Designing a minibinder against a GIY-YIG domain-containing protein

The site on this GIY-YIG domain-containing protein from Alphaproteobacteria poses a mixed chemical problem. Its largely helical surface sets aromatic and aliphatic side chains among arginines, lysines and threonines, so a binder has to cover the greasy parts while accommodating the charged and polar groups beside them. All structures and binding outcomes here are computed, and none has been checked by experiment.

Target sequence: MKREDRKAAVAAYKKREIATGIYAVRCIPTGAVWVGQAPDLSTIQTRLWFTLRLGNNTHRSLQDAWLAHGAEAFTFEIVERLEEEDIEYVRERLLQDRLLHWVKKLQATRI

Starting binder sequence: HNMFMEVLAELYAAVMNAGLSREEAEAVAEVIVEDYGEENGIDDEEELEELVERVLEALEEELQ

In silico complex, binder last:
């Protein structure tokens, strides 16, 4: 493998578009809903499914439901993508407000 | 433990989303660990290098 191929992979990883937002996970048989925020919506489902499969997800209610019903019982949805905001304080506050909005609207458990 | 799983999950997602080769995954893992160290105030270079080795080993087992 050429050194340039590794440099290209690193550059592509660093240039990837990162979209921040709010997501929902649903357990279809029970109707239970979990809502969380992600700094990178493009990777959050893969990261969640990976940790749930290994039994290492930190959100106990979600992990328990996953063990009880299996991976095929769950769906993933992005419920809101936030517009870019350069001011971190404003972005964090907006993200928190939107998270609480969706938790209430979907009657979800916050994760 | 939490640091290990967070980095491993991010590396796994990067590999699966982009279809990275083994050498590409190694290079990206170094970036992920370096960024994580900066975000968490970890500047022990030996600790970070050990984390890279650990996550790459675990990733290889998961991809078998």
């Amino acid at each position: 493998m050429k050194r340039e191929d590794r440099k290209a992979a690193v550059a592509a990883y660093k240039k990837r578009e990162i979209a921040t937002g709010i997501y929902a996970v649903r357990c279809i048989p029970t109707g239970a809903v979990w809502v969380g925020q992600a700094p990178d919506l493009s990777t959050i489902q893969t990261r969640l499914w990976f940790t749930l499969r290994l039994g290492n997800n930190t959100h106990r209610s979600l992990q328990d439901a996953w063990l009880a019903h299996g991976a095929e019982a769950f769906t993933f949805e992005i419920v809101e993508r936030l517009e870019e905001e350069d001011i971190e304080y404003v972005r964090e506050r907006l993200l928190q407000d939107r998270l609480l909005h969706w938790v209430k609207k979907l009657q979800a458990t916050r994760i | 433990h939490n640091m290990f799983m967070e980095v491993l999950a991010e590396l796994y997602a990067a590999v699966m989303n982009a279809g990275l080769s083994r050498e590409e995954a190694e290079a990206v893992a170094e970036v992920i660990v370096e960024d994580y160290g900066e975000e968490n105030g970890i500047d022990d270079e030996e600790e970070l290098e050990e984390l890279v080795e650990r996550v790459l080993e675990a990733l290889e087992e998961e991809l078998q």

The binder has 64 residues and three helices. Helix 1 lies along the target's stretch from Ser42 to Asn56 and also reaches its Tyr13 and Arg16. Helix 2 follows the target from Arg6 to Lys14, and helix 3 comes in near the target's Arg53. Every edit is made to the binder, and each variant is compared with the working design, the best so far, which is initially the starting sequence.

Variant 1. Asn17Asp and Glu23Asp come together. In helix 1, Asn17 hydrogen-bonds to the backbone of target Ser42; in helix 2, Glu23 forms a salt bridge with target Arg6. If tested, the pair should come out level with the working design, which stays. Asp17 only grazes target Ser42, Thr43 and Thr46, while Asp23 meets Arg6 with a backbone hydrogen bond and no salt bridge. Neither original interaction seems essential.

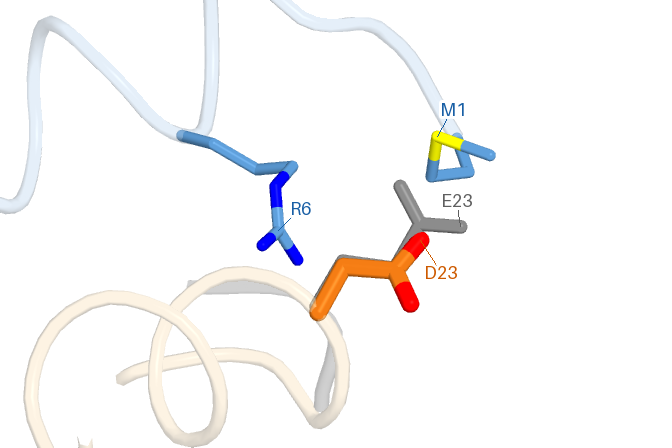
Glu23Asp is shown near target Met1 and Arg6, with the old side chain in gray, the new one in orange and target residues in blue. Here and below, any dashes link polar atoms that lie close in one sampled model; the text follows the consensus of the predictions, so the two can differ.

Variant 2. Glu62Tyr replaces a helix 3 residue that lies against target Phe50 and Leu54 and pairs with target Arg53. This binder should bind less avidly than the working design. Tyrosine keeps the nonpolar contacts but cannot form the salt bridge, the likely source of the loss.

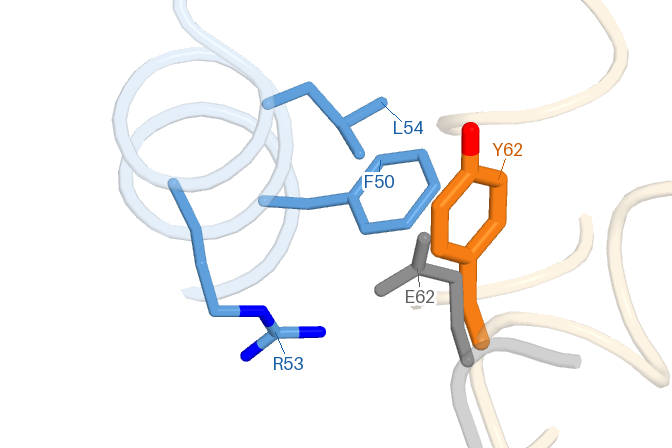
Glu62Tyr is shown with target Phe50, Arg53 and Leu54.

Variant 3. Val31Ile enlarges a helix 2 residue that touches target Val10, Tyr13 and Lys14. Given this edit, the model expects essentially unaltered binding, and valine stays. Isoleucine meets the same partners, and binder Asn17 gains a hydrogen bond to target Thr46. The extra carbon apparently fits without adding much.

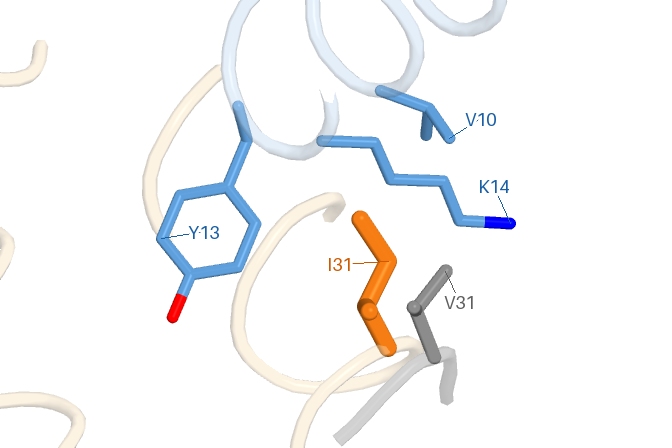
Val31Ile is shown with target Val10, Tyr13 and Lys14.

Variant 4. Leu8Ile alters a helix 1 residue resting against target Phe50. The variant is predicted to engage the target less strongly than the working design. Isoleucine still touches Phe50, so the contacts do not explain the drop. Branching next to the backbone may suit the helix or the ring less well.

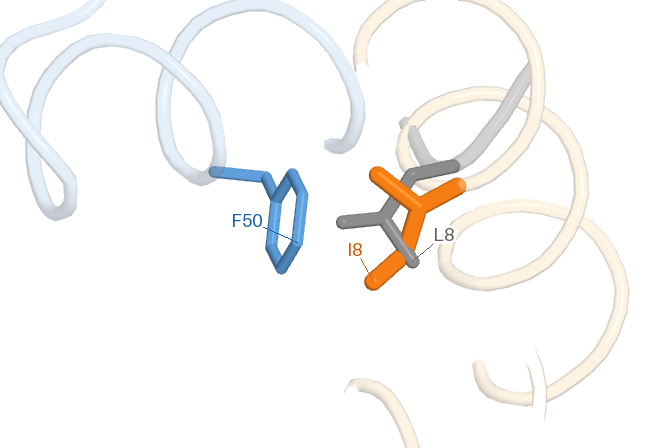
Leu8Ile is shown with target Phe50.

Variant 5. Ala13Val is paired with Val28Ala. Binder Ala13, in helix 1, sits against target Thr43, Thr46 and Arg47, and Val28, in helix 2, against target Ala9 and Tyr13. The pair is a predicted loss for binding. Val13 keeps its partners, but Ala28 has no stable contact with the target. Binder Asn17 gains the bond to Thr46, while binder Ala9 leaves Arg47 and binder Glu10 loses target Tyr13 and Arg16. Crowding at 13 or a gap at 28 could be responsible.

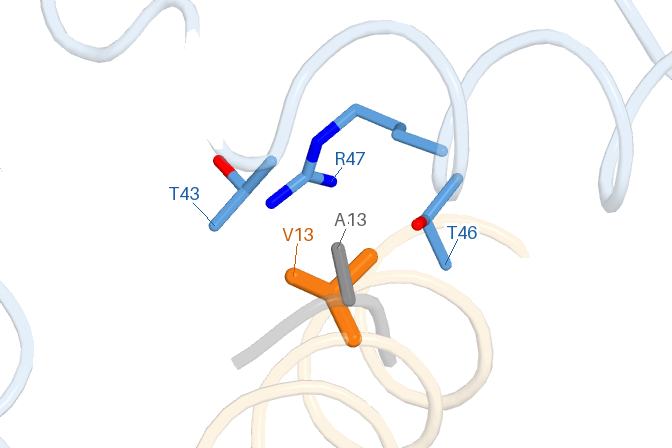
Ala13Val is shown with target Thr43, Thr46 and Arg47.

Variant 6. Glu24Gln removes the charge from a helix 2 residue that touches target Ala9. If tested, it should come out about even with the working design, so it is not kept. Glutamine retains that contact and hydrogen-bonds to target Asp5. An exposed hydrogen bond competes with water, which may be why it earns little.

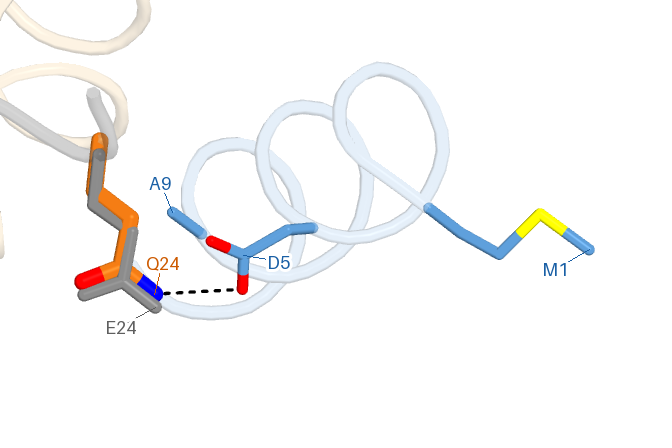
Glu24Gln is shown with target Met1, Asp5 and Ala9.

Variant 7. Glu23Phe puts an aromatic ring in place of the acid paired with target Arg6. This binder should bind about as avidly as the working design, which stays. Only a backbone hydrogen bond to Arg6 is seen from the new residue, suggesting that the side chain here matters little.

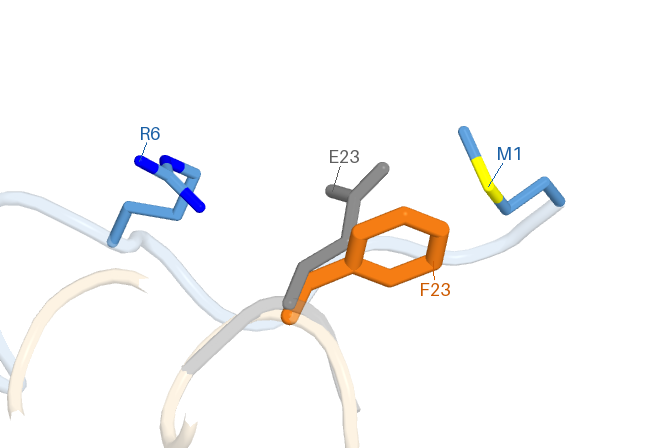
Glu23Phe is shown with target Met1 and Arg6.

Variant 8. Glu23Asp, now alone, shortens that same partner of target Arg6. The model expects binding to be much the same, and glutamate stays. Aspartate touches Arg6 without forming a salt bridge, further evidence that this ion pair is dispensable.

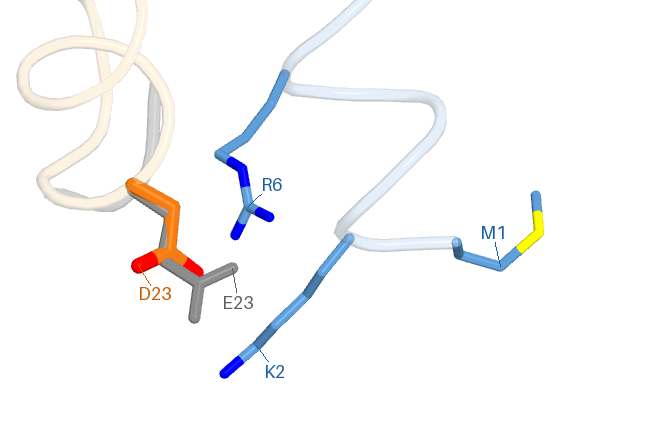
Glu23Asp is shown with target Met1, Lys2 and Arg6.

Variant 9. Ala9His comes with Glu62Val. Binder Ala9, in helix 1, touches target Arg47 and Phe50, while Glu62 contacts target Phe50, Arg53 and Leu54. The variant is predicted to engage the target more weakly than the working design. His9 extends to target Thr51, but Val62 keeps only Phe50. Binder Met5 loses target Asn56, and binder Asn17 gains the bond to Thr46. The missing Arg53 salt bridge could account for the result, so histidine cannot be judged separately.

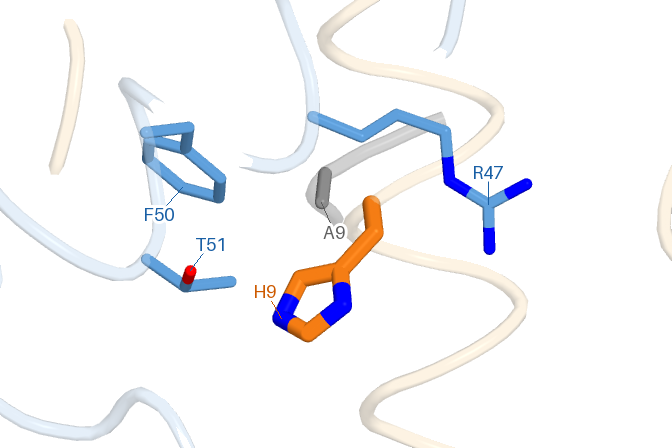
Ala9His is shown with target Arg47, Phe50 and Thr51.

Variant 10. Glu62Phe replaces the partner of target Arg53 with a plain aromatic ring. It is a computed loss for binding. Like tyrosine, phenylalanine reaches target Phe50 and Leu54, and again this seems not to compensate for the salt bridge.

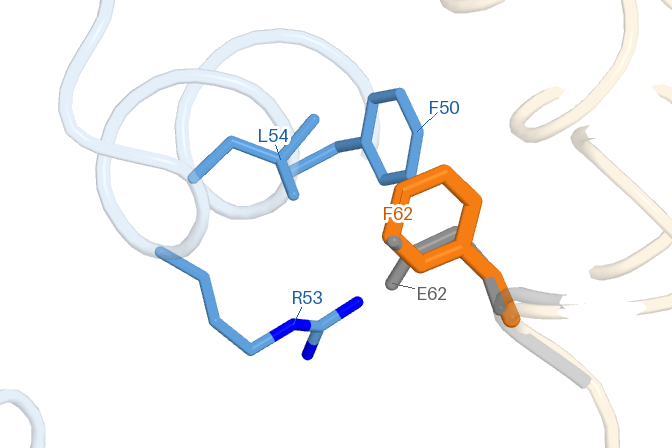
Glu62Phe is shown with target Phe50, Arg53 and Leu54.

Variant 11. Ala13Val is combined with Ile32Leu. Binder Ala13 faces target Thr43, Thr46 and Arg47, and Ile32, in helix 2, touches target Tyr13. If tested, the pair should come out far behind the working design. The model cannot place this binder reliably, so there are no contacts to interpret. Both variants carrying Val13 fare poorly, which hints at limited room, but neither isolates it.

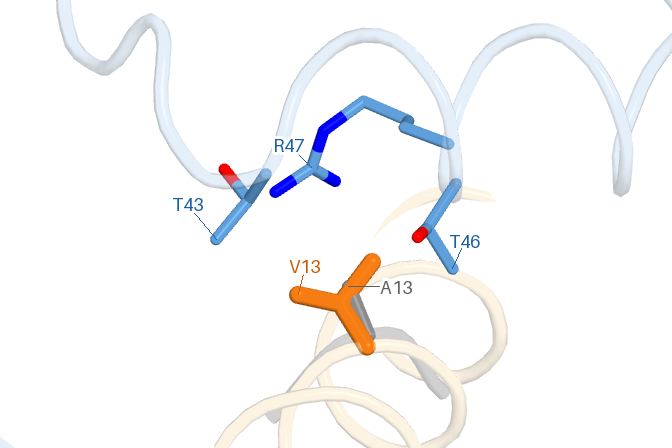
Ala13Val is shown with target Thr43, Thr46 and Arg47.

Variant 12. Glu62Leu puts an aliphatic side chain where glutamate meets target Phe50, Arg53 and Leu54. This binder should bind less avidly than the working design. Leucine touches only Phe50. Aromatic and aliphatic replacements alike give up the Arg53 pairing, which points to the charge as the useful feature.

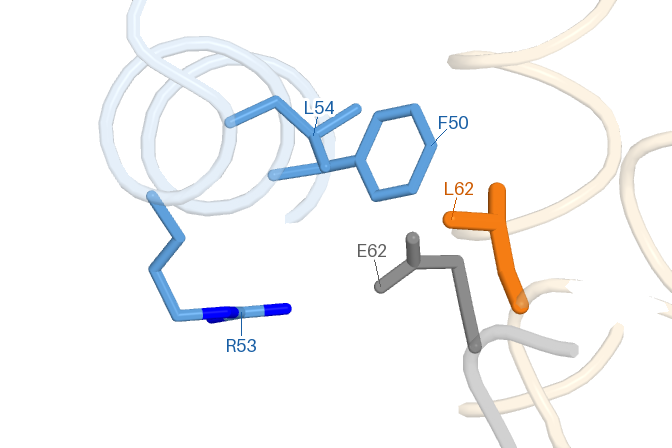
Glu62Leu is shown with target Phe50, Arg53 and Leu54.

Variant 13. Val28Trp greatly enlarges the residue lying against target Ala9 and Tyr13. Given this edit, the model expects sharply diminished binding. No dependable binding arrangement emerges; the indole is probably too large for the space between the helices.

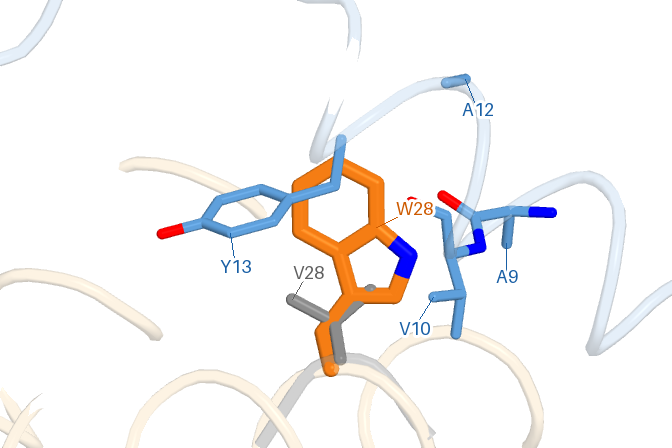
Val28Trp, laid onto the earlier design's pose, is shown with target Ala9, Val10, Ala12 and Tyr13.

Variant 14. Ala14Ile enlarges a helix 1 residue that touches target Tyr13. The variant is predicted to engage the target more strongly, and it becomes the working design. Isoleucine keeps that contact and plausibly covers more of the ring. Binder Asn17 also gains the bond to target Thr46, but that bond appears in neutral and weaker variants too, so it is an unlikely explanation.

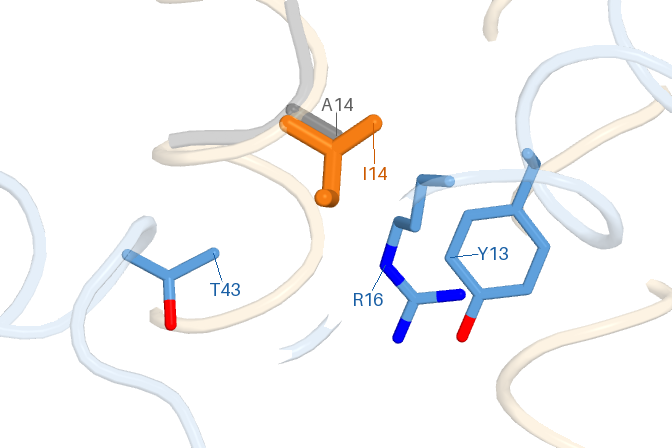
Ala14Ile is shown with target Tyr13, Arg16 and Thr43.

Variant 15. Glu10Arg reverses the charge of a helix 1 residue that hydrogen-bonds to target Tyr13 and forms a salt bridge with target Arg16. It is a predicted gain for binding and is carried forward. Arg10 gives up those interactions and sits near target Arg47, a like charge, so its own contacts do not explain the gain. Meanwhile binder Ile14 reaches target Arg16 and Thr43, and binder Asp35 hydrogen-bonds to Tyr13. The benefit may come from these neighbors settling into better positions.

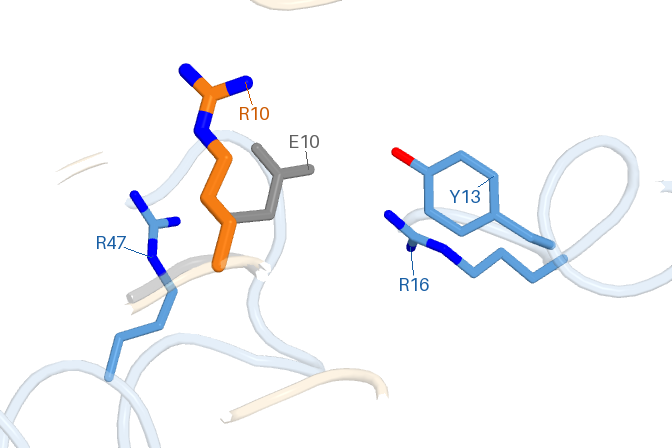
Glu10Arg is shown with target Tyr13, Arg16 and Arg47.

Variant 16. Ala9Ser accompanies Asn17Leu. Binder Ala9 starts out beside target Arg47 and Phe50, and Asn17 now hydrogen-bonds to target Thr46 and the Ser42 backbone. If tested, the pair should come out ahead, and both edits join the working design. Ser9 hydrogen-bonds to Arg47, while Leu17 trades polar bonds for contact with target Thr43. Binder Ala13 loses Arg47 and binder Ile14 loses Thr43. Either the hydroxyl beside the arginine or the nonpolar cover for the threonine could help; their effects are not separated.

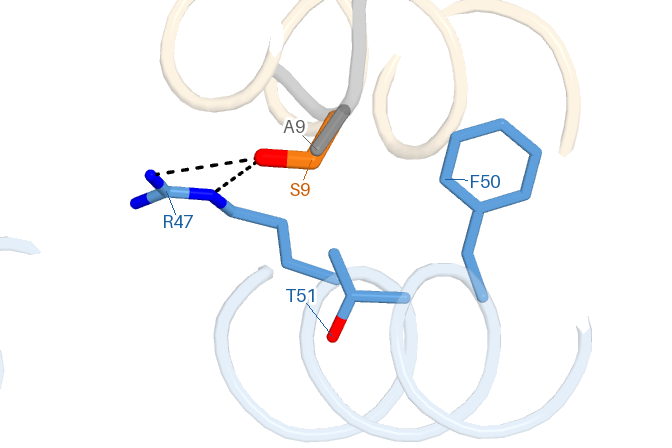
Ala9Ser is shown with target Arg47, Phe50 and Thr51.

Variant 17. Val31Trp comes with Glu62Ile. In the working design, Val31 touches target Val10 and Tyr13, and Glu62 touches target Phe50 and pairs with Arg53. This binder should bind far less avidly. Trp31 contacts Val10 and target Lys14 but no longer Tyr13, Ile62 keeps only Phe50, and binder Glu23 shifts from target Lys2 to Met1. Bulk at 31 may compound the loss of the salt bridge, though neither edit is tried alone.

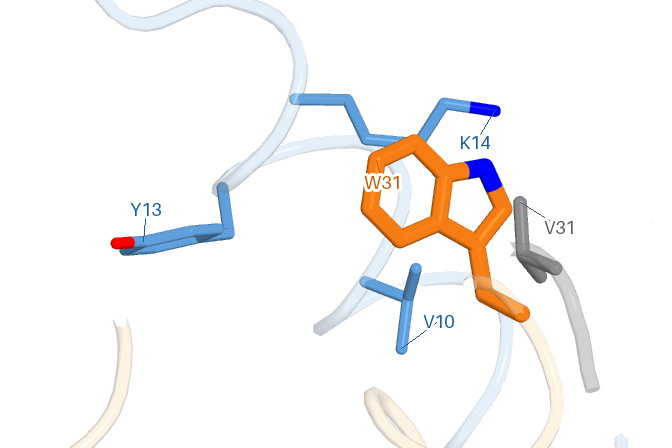
Val31Trp is shown with target Val10, Tyr13 and Lys14.

Variant 18. Glu26Asp is paired with Glu62Phe. Glu26, in helix 2, now forms a salt bridge with target Arg6, while Glu62 holds target Arg53 and touches Phe50. The model expects greatly diminished binding and finds no trustworthy placement. Phe62 is already unfavorable in the starting background. The shorter Asp26 may also fall short of Arg6, but its share is unknown.

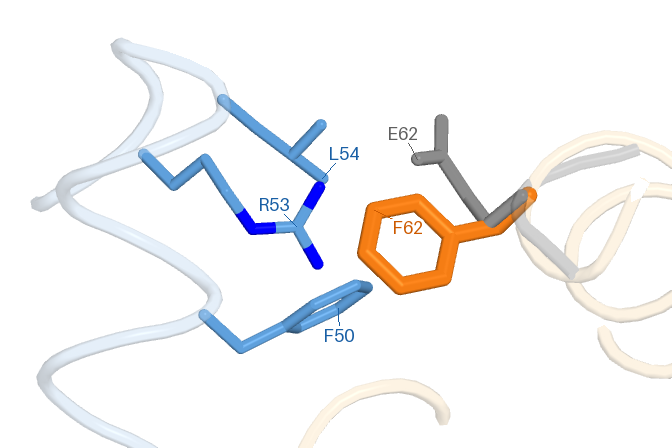
Glu62Phe, laid onto the earlier design's pose, is shown with target Phe50, Arg53 and Leu54.

The best design overall is variant 16, carrying Ala9Ser, Glu10Arg, Ala14Ile and Asn17Leu, all in helix 1. It is predicted to bind far better than the start, with a confidently modelled interface.

Final binder sequence: HNMFMEVLSRLYAIVMLAGLSREEAEAVAEVIVEDYGEENGIDDEEELEELVERVLEALEEELQ

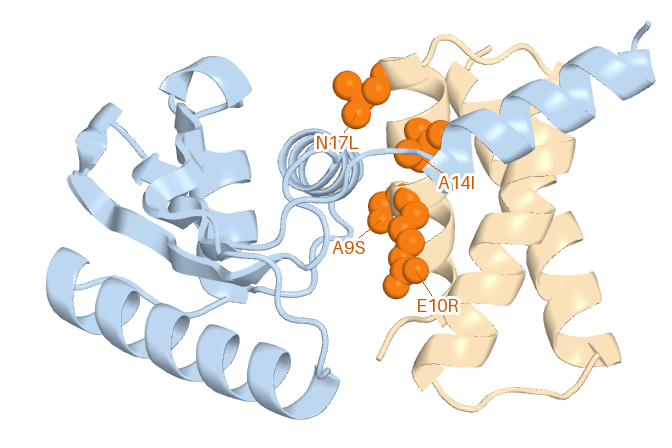
The final complex is shown with the target in pale blue, the binder in pale orange and the side chains that differ from the start as orange spheres.

The predictions favor a binder that surrounds the target's Tyr13 and Phe50 with well-fitted side chains. Around Tyr13, that means isoleucine at binder position 14, valine at 28, valine or isoleucine at 31 and the original Ile32, with Asp35 supplying a hydrogen bond. Around Phe50, binder Leu8 is preferred to isoleucine, and the unvaried Tyr12 touches the ring while bonding to target Arg53. Binder position 62 wants glutamate to pair with that arginine, since every variant with an uncharged replacement fares worse.

Along target Thr43 to Arg47, the predictions favor binder Ser9 and Leu17 as a pair, with alanine the safer choice at 13. Arginine at binder position 10 is favored in the presence of Ile14, despite the nearby positive charge. Binder positions 23 and 24 tolerate the changes tried, while Glu26 is best left facing target Arg6 until it is varied alone. The edits to avoid are tryptophan at 28, hydrophobic replacements at 62 and, less certainly, added bulk at 13 or tryptophan at 31.